The starting design is a 73-residue minibinder that lays two helices across the strands of a DUF6484 domain-containing protein from Paraglaciecola. All structures and outcomes described here are model predictions, not experimental results.

Target: MSAIHSLPLEATSDLIIGQFIGLDEQQRPLITSPCHIKPVVAQAIVTIKDDPLLLSGNNVILFMGGDIPIIMGFISDTLDPEHQSSSGLLGDVLTSSLHVDGKKIILQAQNEVVLKCGKSSLSLSRNGKVTIKGTNITTRSSGANKIKGANVQVN

Starting binder: DDYDRRQRRRLYRIFRELVRLLRRLKRSGMSRRSLERLAEQFVASFEFLQRLAGVPRGLDLRRVRRVFRRVIA

Modelled complex:
């Protein structure tokens, strides 16, 4: 089995880049890859030491030469604060993360996080700019709705 | 016998691909700490692939590790 048609590494390599998305109900690693329509079970040789949800979304190097994919390694984008990473190793995917626990969900990127659906968007920029765009915007709360800033403009 | 030779050639190819990947990641700006962590994972995973292939003697893992470390140095 060869992953010849999709990878930036090599067209005929047994190795491809995929993403780890967590564990299934039987504690087996699940991955996505350009070669699969849906998530598939993989085998990991290295110990998954951290919470699987913390590793979710990380790129993995997959060996595709056997019956099921084998995770050869997890690519981590942390631990070197000196490195300037405008484009990263595999583009912005390596500098992005999703963190989920029982109390909160954290989406993180180096420069910008954008939630977009058609004409609607919410963006967070590295410089602290927050933009909400849409054809209609409704803000409603049962408690206080506070708008504070050095300057607030309406119309 | 022919199976063993084919598996050894495939293992050598995989080893070279891992080396080339580490070199490309280094050139792309991946941090040394991240490269070191990935390289150690590659060593462990490659050892497993050698055992899975059933080849009595594959590449010396100390040499594999040394090559990976040289590439990312």

The target offers a hydrophobic patch around L15, I61, F63 and M72. The binder covers it with I14, L18 and L21 from helix 1, and F42 and L49 from helix 2. Binder R10 and R13 form salt bridges with target D14, while binder Q41 and S45 hydrogen-bond to the backbone of target F74 and M72, respectively. All mutations are in the binder, and each mutant is made from, and compared with, the best design so far.

## Along helix 2

What do F42L, S45N and A53Y do together? They are predicted to be neutral. In a shifted pose, binder L42 loses target I61, binder N45 keeps the backbone hydrogen bond but leaves target I45, and the tyrosine reaches target F63. Gains and losses may cancel.

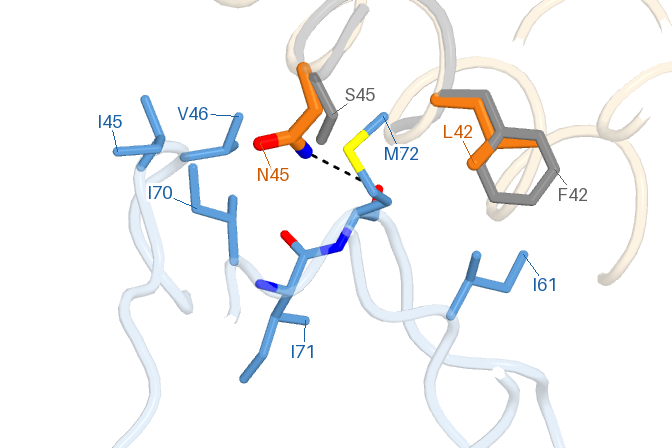
S45N and F42L near target I45, I61 and M72, with the old binder laid onto the new pose; old side chains are gray, new ones orange and target residues blue. In every panel, a dashed line is a polar contact in that particular model; only those that persist from model to model count as bonds in the text.

## Neighbors at 44 and 45

How does S45N fare with A44E? The pair is predicted to impair binding. Binder A44 only grazes target I45 and V46 beforehand, and the model cannot place the mutant reliably, so no new contacts explain the loss.

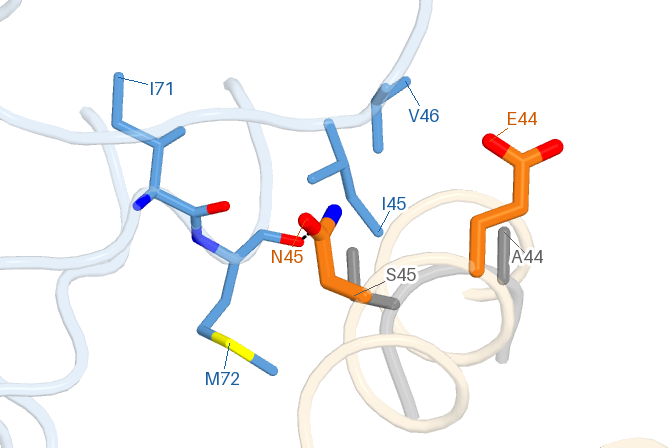
S45N and A44E beside target I45, V46 and M72.

## Smaller hydrophobic side chains

What follows from I14V and F46L? Predicted binding is about the same. The pose shifts, and the valine adds target L15 to its contact with F63. Binder position 46 only brushes target M72 with either side chain, so it may have little to lose.

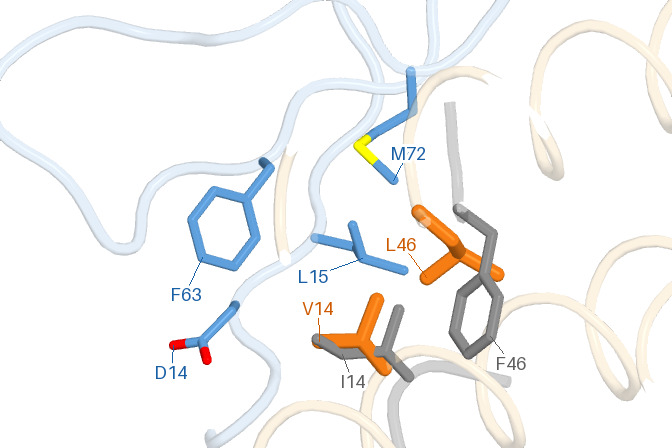
I14V and F46L with target L15, F63 and M72.

## Two arginines and a serine

What about R20E, R37Q and S45M? This mutant is far less likely to bind, by the model, and has no reliable pose. R20E reverses a charge that pairs with target E10, and methionine replaces the small polar residue bonded to the backbone of target M72. Either could be costly; binder R37 has little contact to give up.

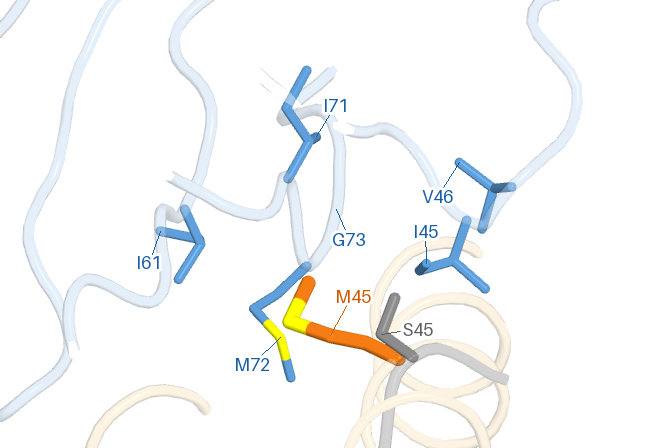
S45M, laid onto the earlier pose, among target I45, V46 and M72.

## Positions 21 and 44

Does pairing L21I with A44E change anything? It is predicted to be beneficial, and both mutations are carried forward. Isoleucine keeps the leucine's contact with target I61 and adds L15. Glutamate reaches farther than alanine and hydrogen-bonds to target T47, including its backbone. Wider hydrophobic coverage, the new polar contact or both may account for the gain.

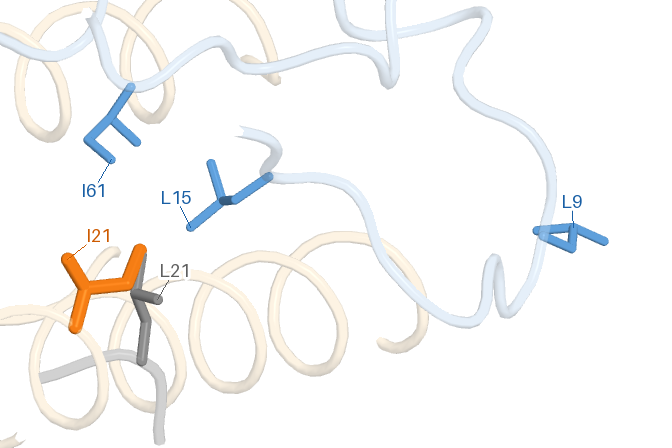
L21I beside target L9, L15 and I61.

## Positions 37 and 42

How do R37D and F42L compare? They are predicted to improve binding, giving a new best design so far. Binder R37 has no stable partner, whereas the aspartate just reaches target K49, whose positive charge may suit it. Leucine retains the phenylalanine's contacts with target I61 and M72. Binder L25 and L38 also gain target I75 and I61, respectively, so the benefit may partly reflect repacking.

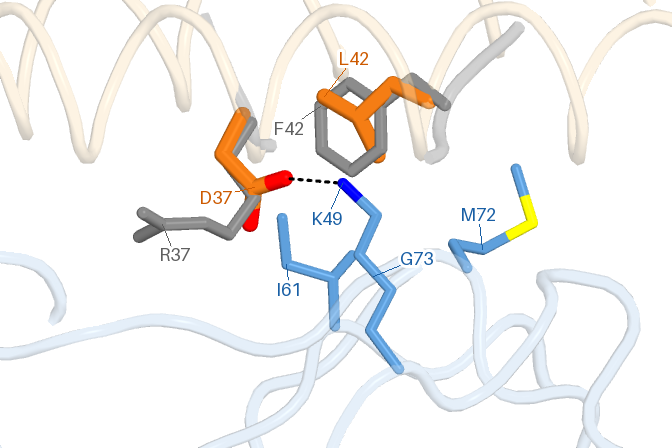
F42L and R37D with target K49, I61 and M72.

## Positions 11, 25 and 44

What happens with L11F, L25P and E44Q? The combination is predicted to be deleterious. Proline gives up the leucine's packing against target I75 and L90, and may distort helix 1. Glutamine only skims target V46, where the glutamate now rests. Binder position 11 has no lasting contact either way.

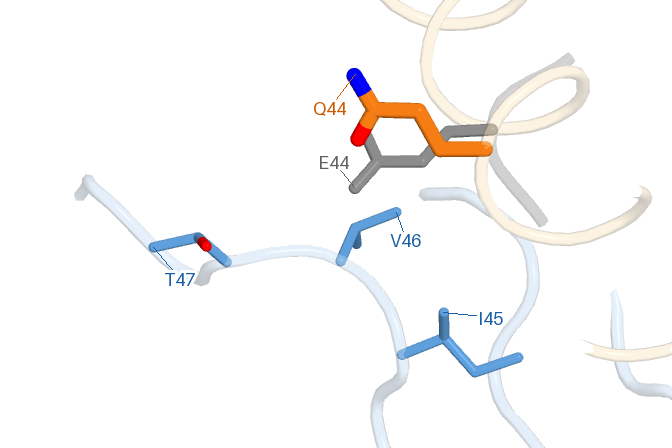
E44Q near target I45, V46 and T47.

## Two isoleucines

What is the effect of R10I with S45I? The model makes binding much less likely and finds no dependable pose. In the best design so far, binder R10 lies against target L7 and L9, bonds to the backbone of P8 and pairs with D14. An isoleucine side chain can supply neither polar interaction, and its branching may crowd the target backbone at binder position 45.

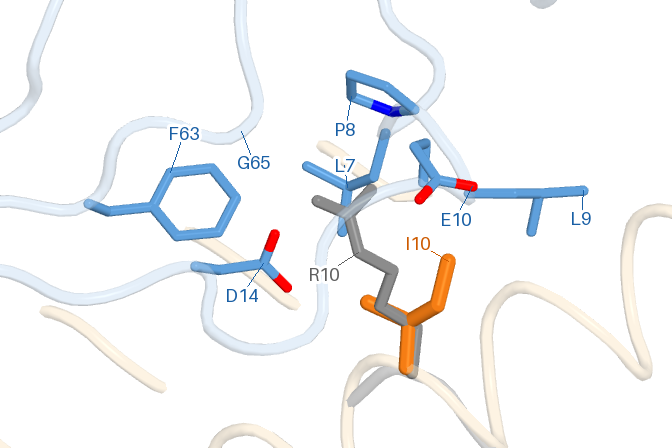
R10I, laid onto the earlier pose, near target L7, P8, L9 and D14.

## Polar residues on helix 1

Where do R6Q, E17D and I21N lead? Together they are predicted to impair binding. Asparagine largely withdraws from target L15 and I61, a hydrophobic surface that probably suits an amide poorly. Glutamine loses the arginine's packing with target L9, while aspartate preserves the hydrogen bond to target S13.

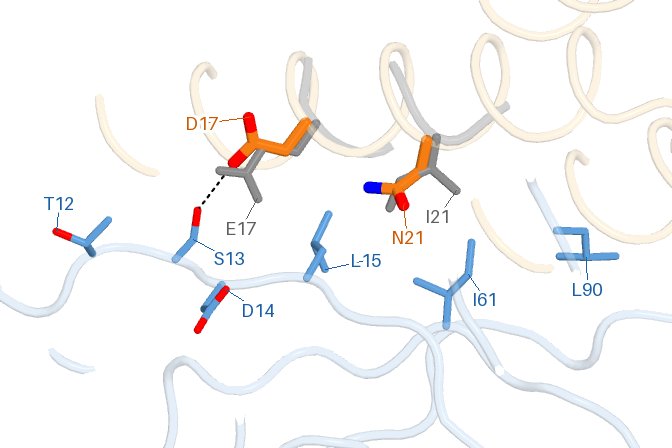
E17D and I21N with target S13, L15 and I61.

## Three larger side chains

How does the model treat R10W, L42F and E44R? It predicts them to be strongly deleterious. Tryptophan hydrogen-bonds to target D14, but the salt bridge and the bond to target P8 disappear. Binder R44 loses the packing with target V46. The restored phenylalanine still meets target I61 and M72, yet binder L25 and L38 lose their recently gained contacts, so several causes are plausible.

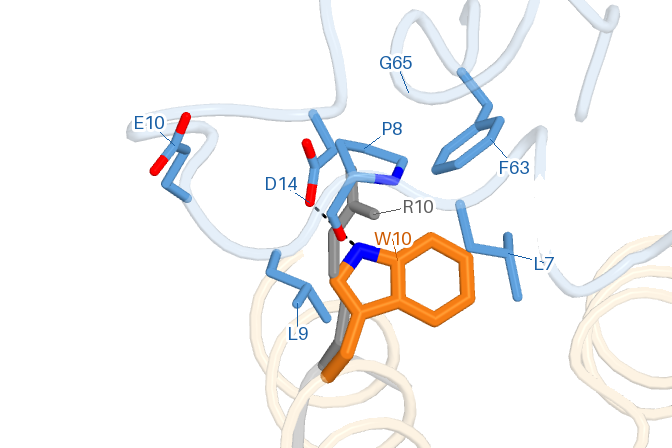
R10W among target L7, P8, D14 and F63.

## Positions 6 and 42

Do R6P and L42V make a difference? They are predicted to be neutral and are not kept. Proline lies against target L9, as the arginine does. Valine scarcely reaches target I61 and M72, suggesting that close packing from binder position 42 is not essential.

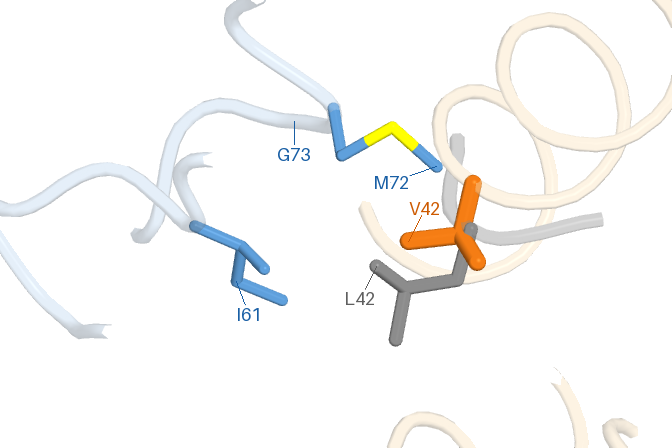
L42V near target I61, M72 and G73.

## Two phenylalanines

What comes of F46W with F48L? The mutant is less likely to bind, by the model. Tryptophan loses a faint contact with target M72, while leucine still covers target I45. Binder L49 also leaves target M72, perhaps because the larger ring disturbs nearby packing, though neither mutation is tested alone.

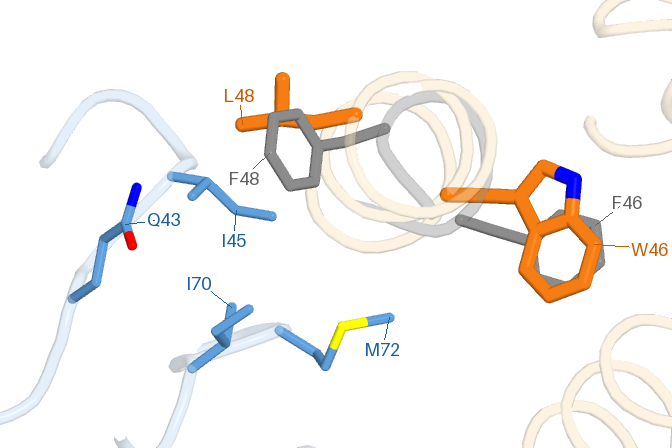
F48L and F46W with target I45, I70 and M72.

## Positions 3 and 24

And Y3S with R24Y? Predicted binding hardly changes. The old side chains make only glancing contacts, whereas binder Y24 bonds to the backbone of target A3 and lies along A3, S6, L7 and P8. The pose shifts and binder I21 loses target L15. Additional contacts need not mean a better design.

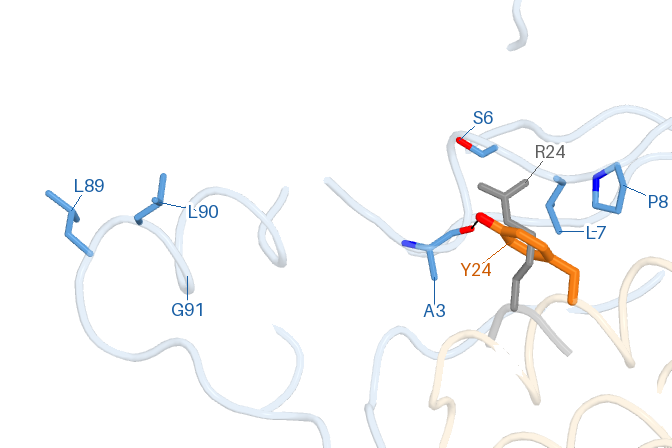
R24Y with target A3, S6, L7, P8 and L89.

## Positions 14, 45 and 48

What if I14V and S45N return alongside F48A? The three are predicted to improve binding, and this becomes the best design so far. Valine again spans target L15 and F63. Asparagine keeps the bond to the backbone of target M72 and adds V46, while alanine still meets target I45.

Removing the ring may let helix 2 settle around the asparagine, but no mutant isolates that effect. Context evidently matters: A44E and S45N, predicted to be deleterious together in the starting design, are now both present.

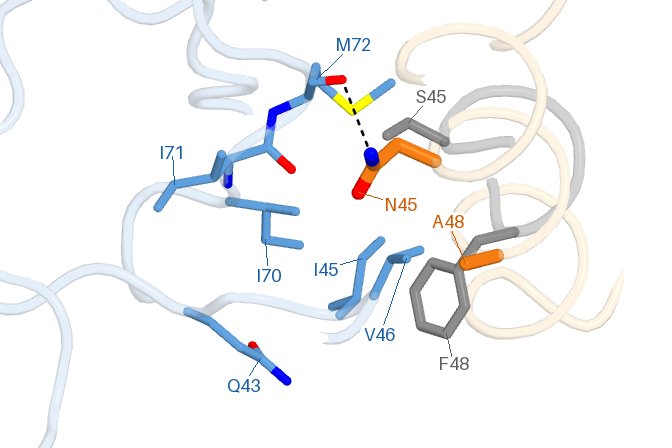
S45N and F48A beside target I45, V46 and M72.

## Positions 25 and 45

How do L25F and N45D fare? They are predicted to impair binding severely. Aspartate still sits against target V46 and M72, but the backbone hydrogen bond is gone, plausibly because a carboxylate cannot donate one. Phenylalanine keeps target I75 and adds L79, while binder M30 loses target I75. Binder E17 also approaches the like charge of target D14, another possible cost.

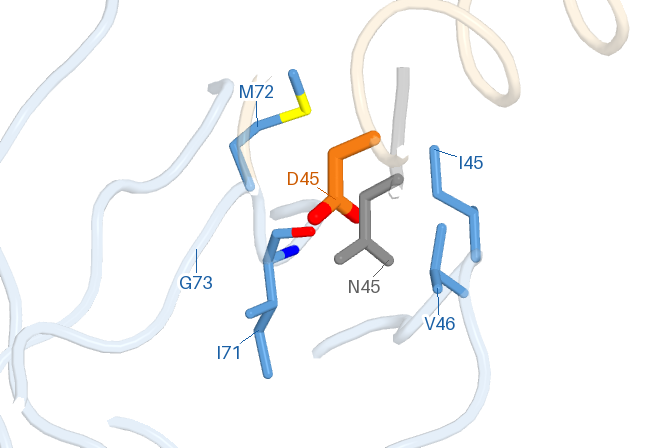
N45D next to target V46, M72 and G73.

## The end of helix 1

What do R24E and S28Q bring? The predicted effect is neutral, although the pose moves. Neither residue at binder position 24 holds a target contact, and glutamine, like serine, only grazes target H83. Both sites appear peripheral in this design.

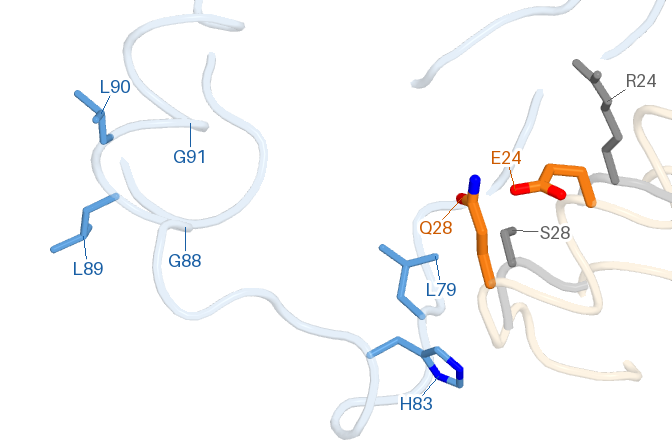
S28Q and R24E with target L79, H83 and L89.

## Two histidines

What happens when M30H joins L38H? Binding becomes far less likely, by the model. In the binder's loop, H30 only skims target I75 and D77, against which methionine packs. Binder H38 gains bonds to the backbone of target F74 and S76 but leaves I61 and G73. The new hydrogen bonds apparently cannot replace the lost hydrophobic packing.

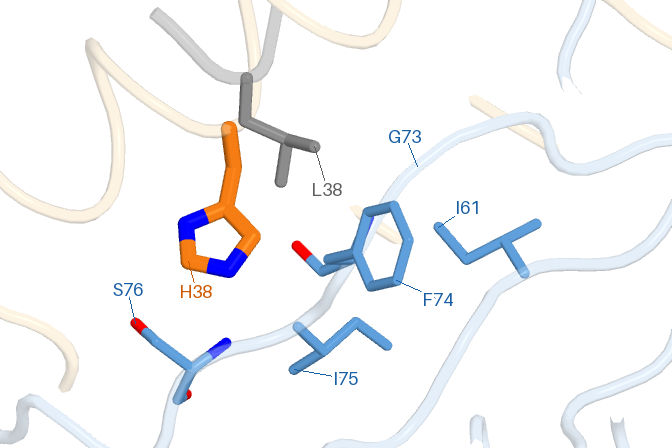
L38H among target I61, F74, I75 and S76.

## Shorter side chains on helix 2

Does trimming with L42V and A48G matter? The pair is predicted to be neutral. Valine loosens the contact with target M72, and glycine that with target I45, while binder R10 regains its bond to target P8. Neither site seems to need bulk.

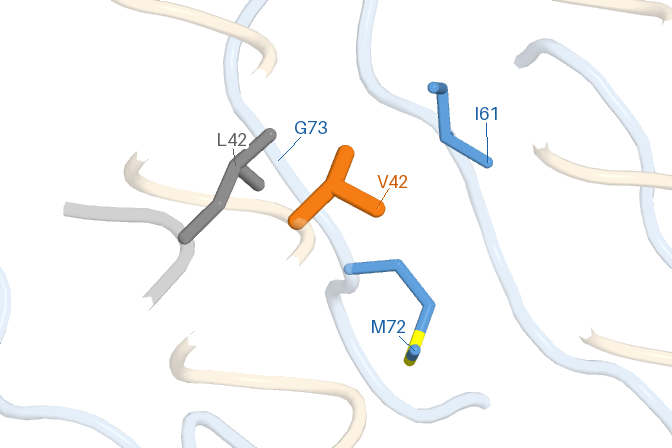
L42V beside target I61, M72 and G73.

## Positions 25 and 49

What results from L25M and L49H? The model predicts a deleterious effect. Methionine preserves the contact with target I75, but histidine holds only target F63, losing M72. A polar ring is probably a poorer match than leucine for these two hydrophobic residues.

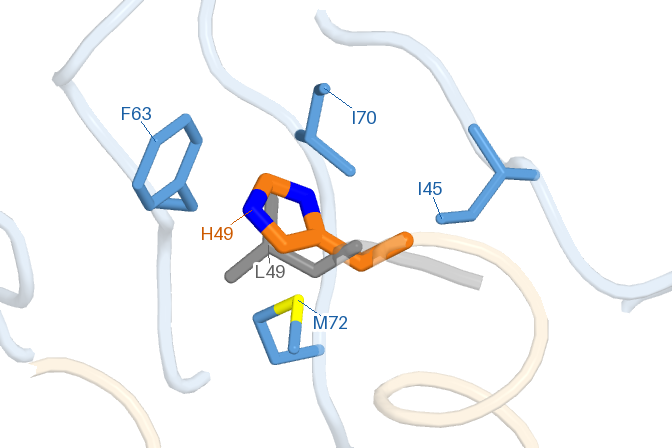
L49H with target I45, F63, I70 and M72.

## What the predictions favor

The best design overall carries I14V, L21I, R37D, F42L, A44E, S45N and F48A. By the model, it is far more likely to bind than the starting design, and its interface is predicted with confidence.

Final binder: DDYDRRQRRRLYRVFRELVRILRRLKRSGMSRRSLEDLAEQLVENFEALQRLAGVPRGLDLRRVRRVFRRVIA

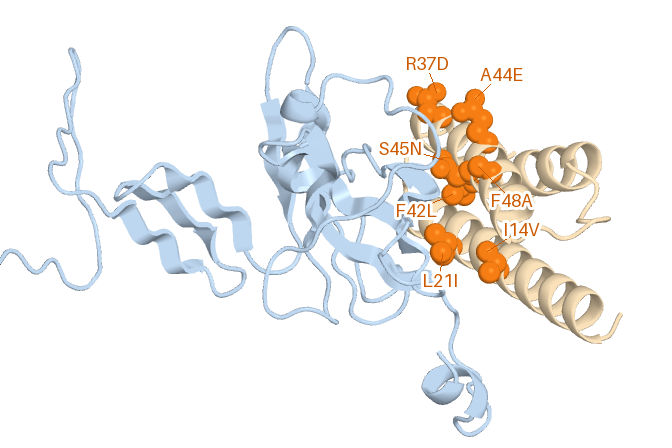
The final complex, with the target pale blue, the binder pale orange and side chains that differ from the start as orange spheres.

The predictions favor aliphatic side chains over the target's hydrophobic strands: binder V14, L18 and I21 around target L15, and binder L38 and L49 on target I61, F63 and M72. Binder L25 and M30 extend this cover to target I75. Binder positions 42 and 48 need no aromatic ring and tolerate small residues in the combinations tried.

Around that core, they favor arginine at binder position 10 to pair with target D14, and a compact hydrogen-bond donor, serine or asparagine, at position 45 for the backbone of target M72. Binder Q41 bonds to the backbone of target F74, though it is never varied, and binder E44 rests on target V46.

Because the mutations come in groups, what to avoid is an inference: removing binder R10, putting a hydrophobic or acidic residue at 45, replacing E44 with glutamine or arginine, placing proline at 25, or making positions 21, 30, 38 and 49 polar.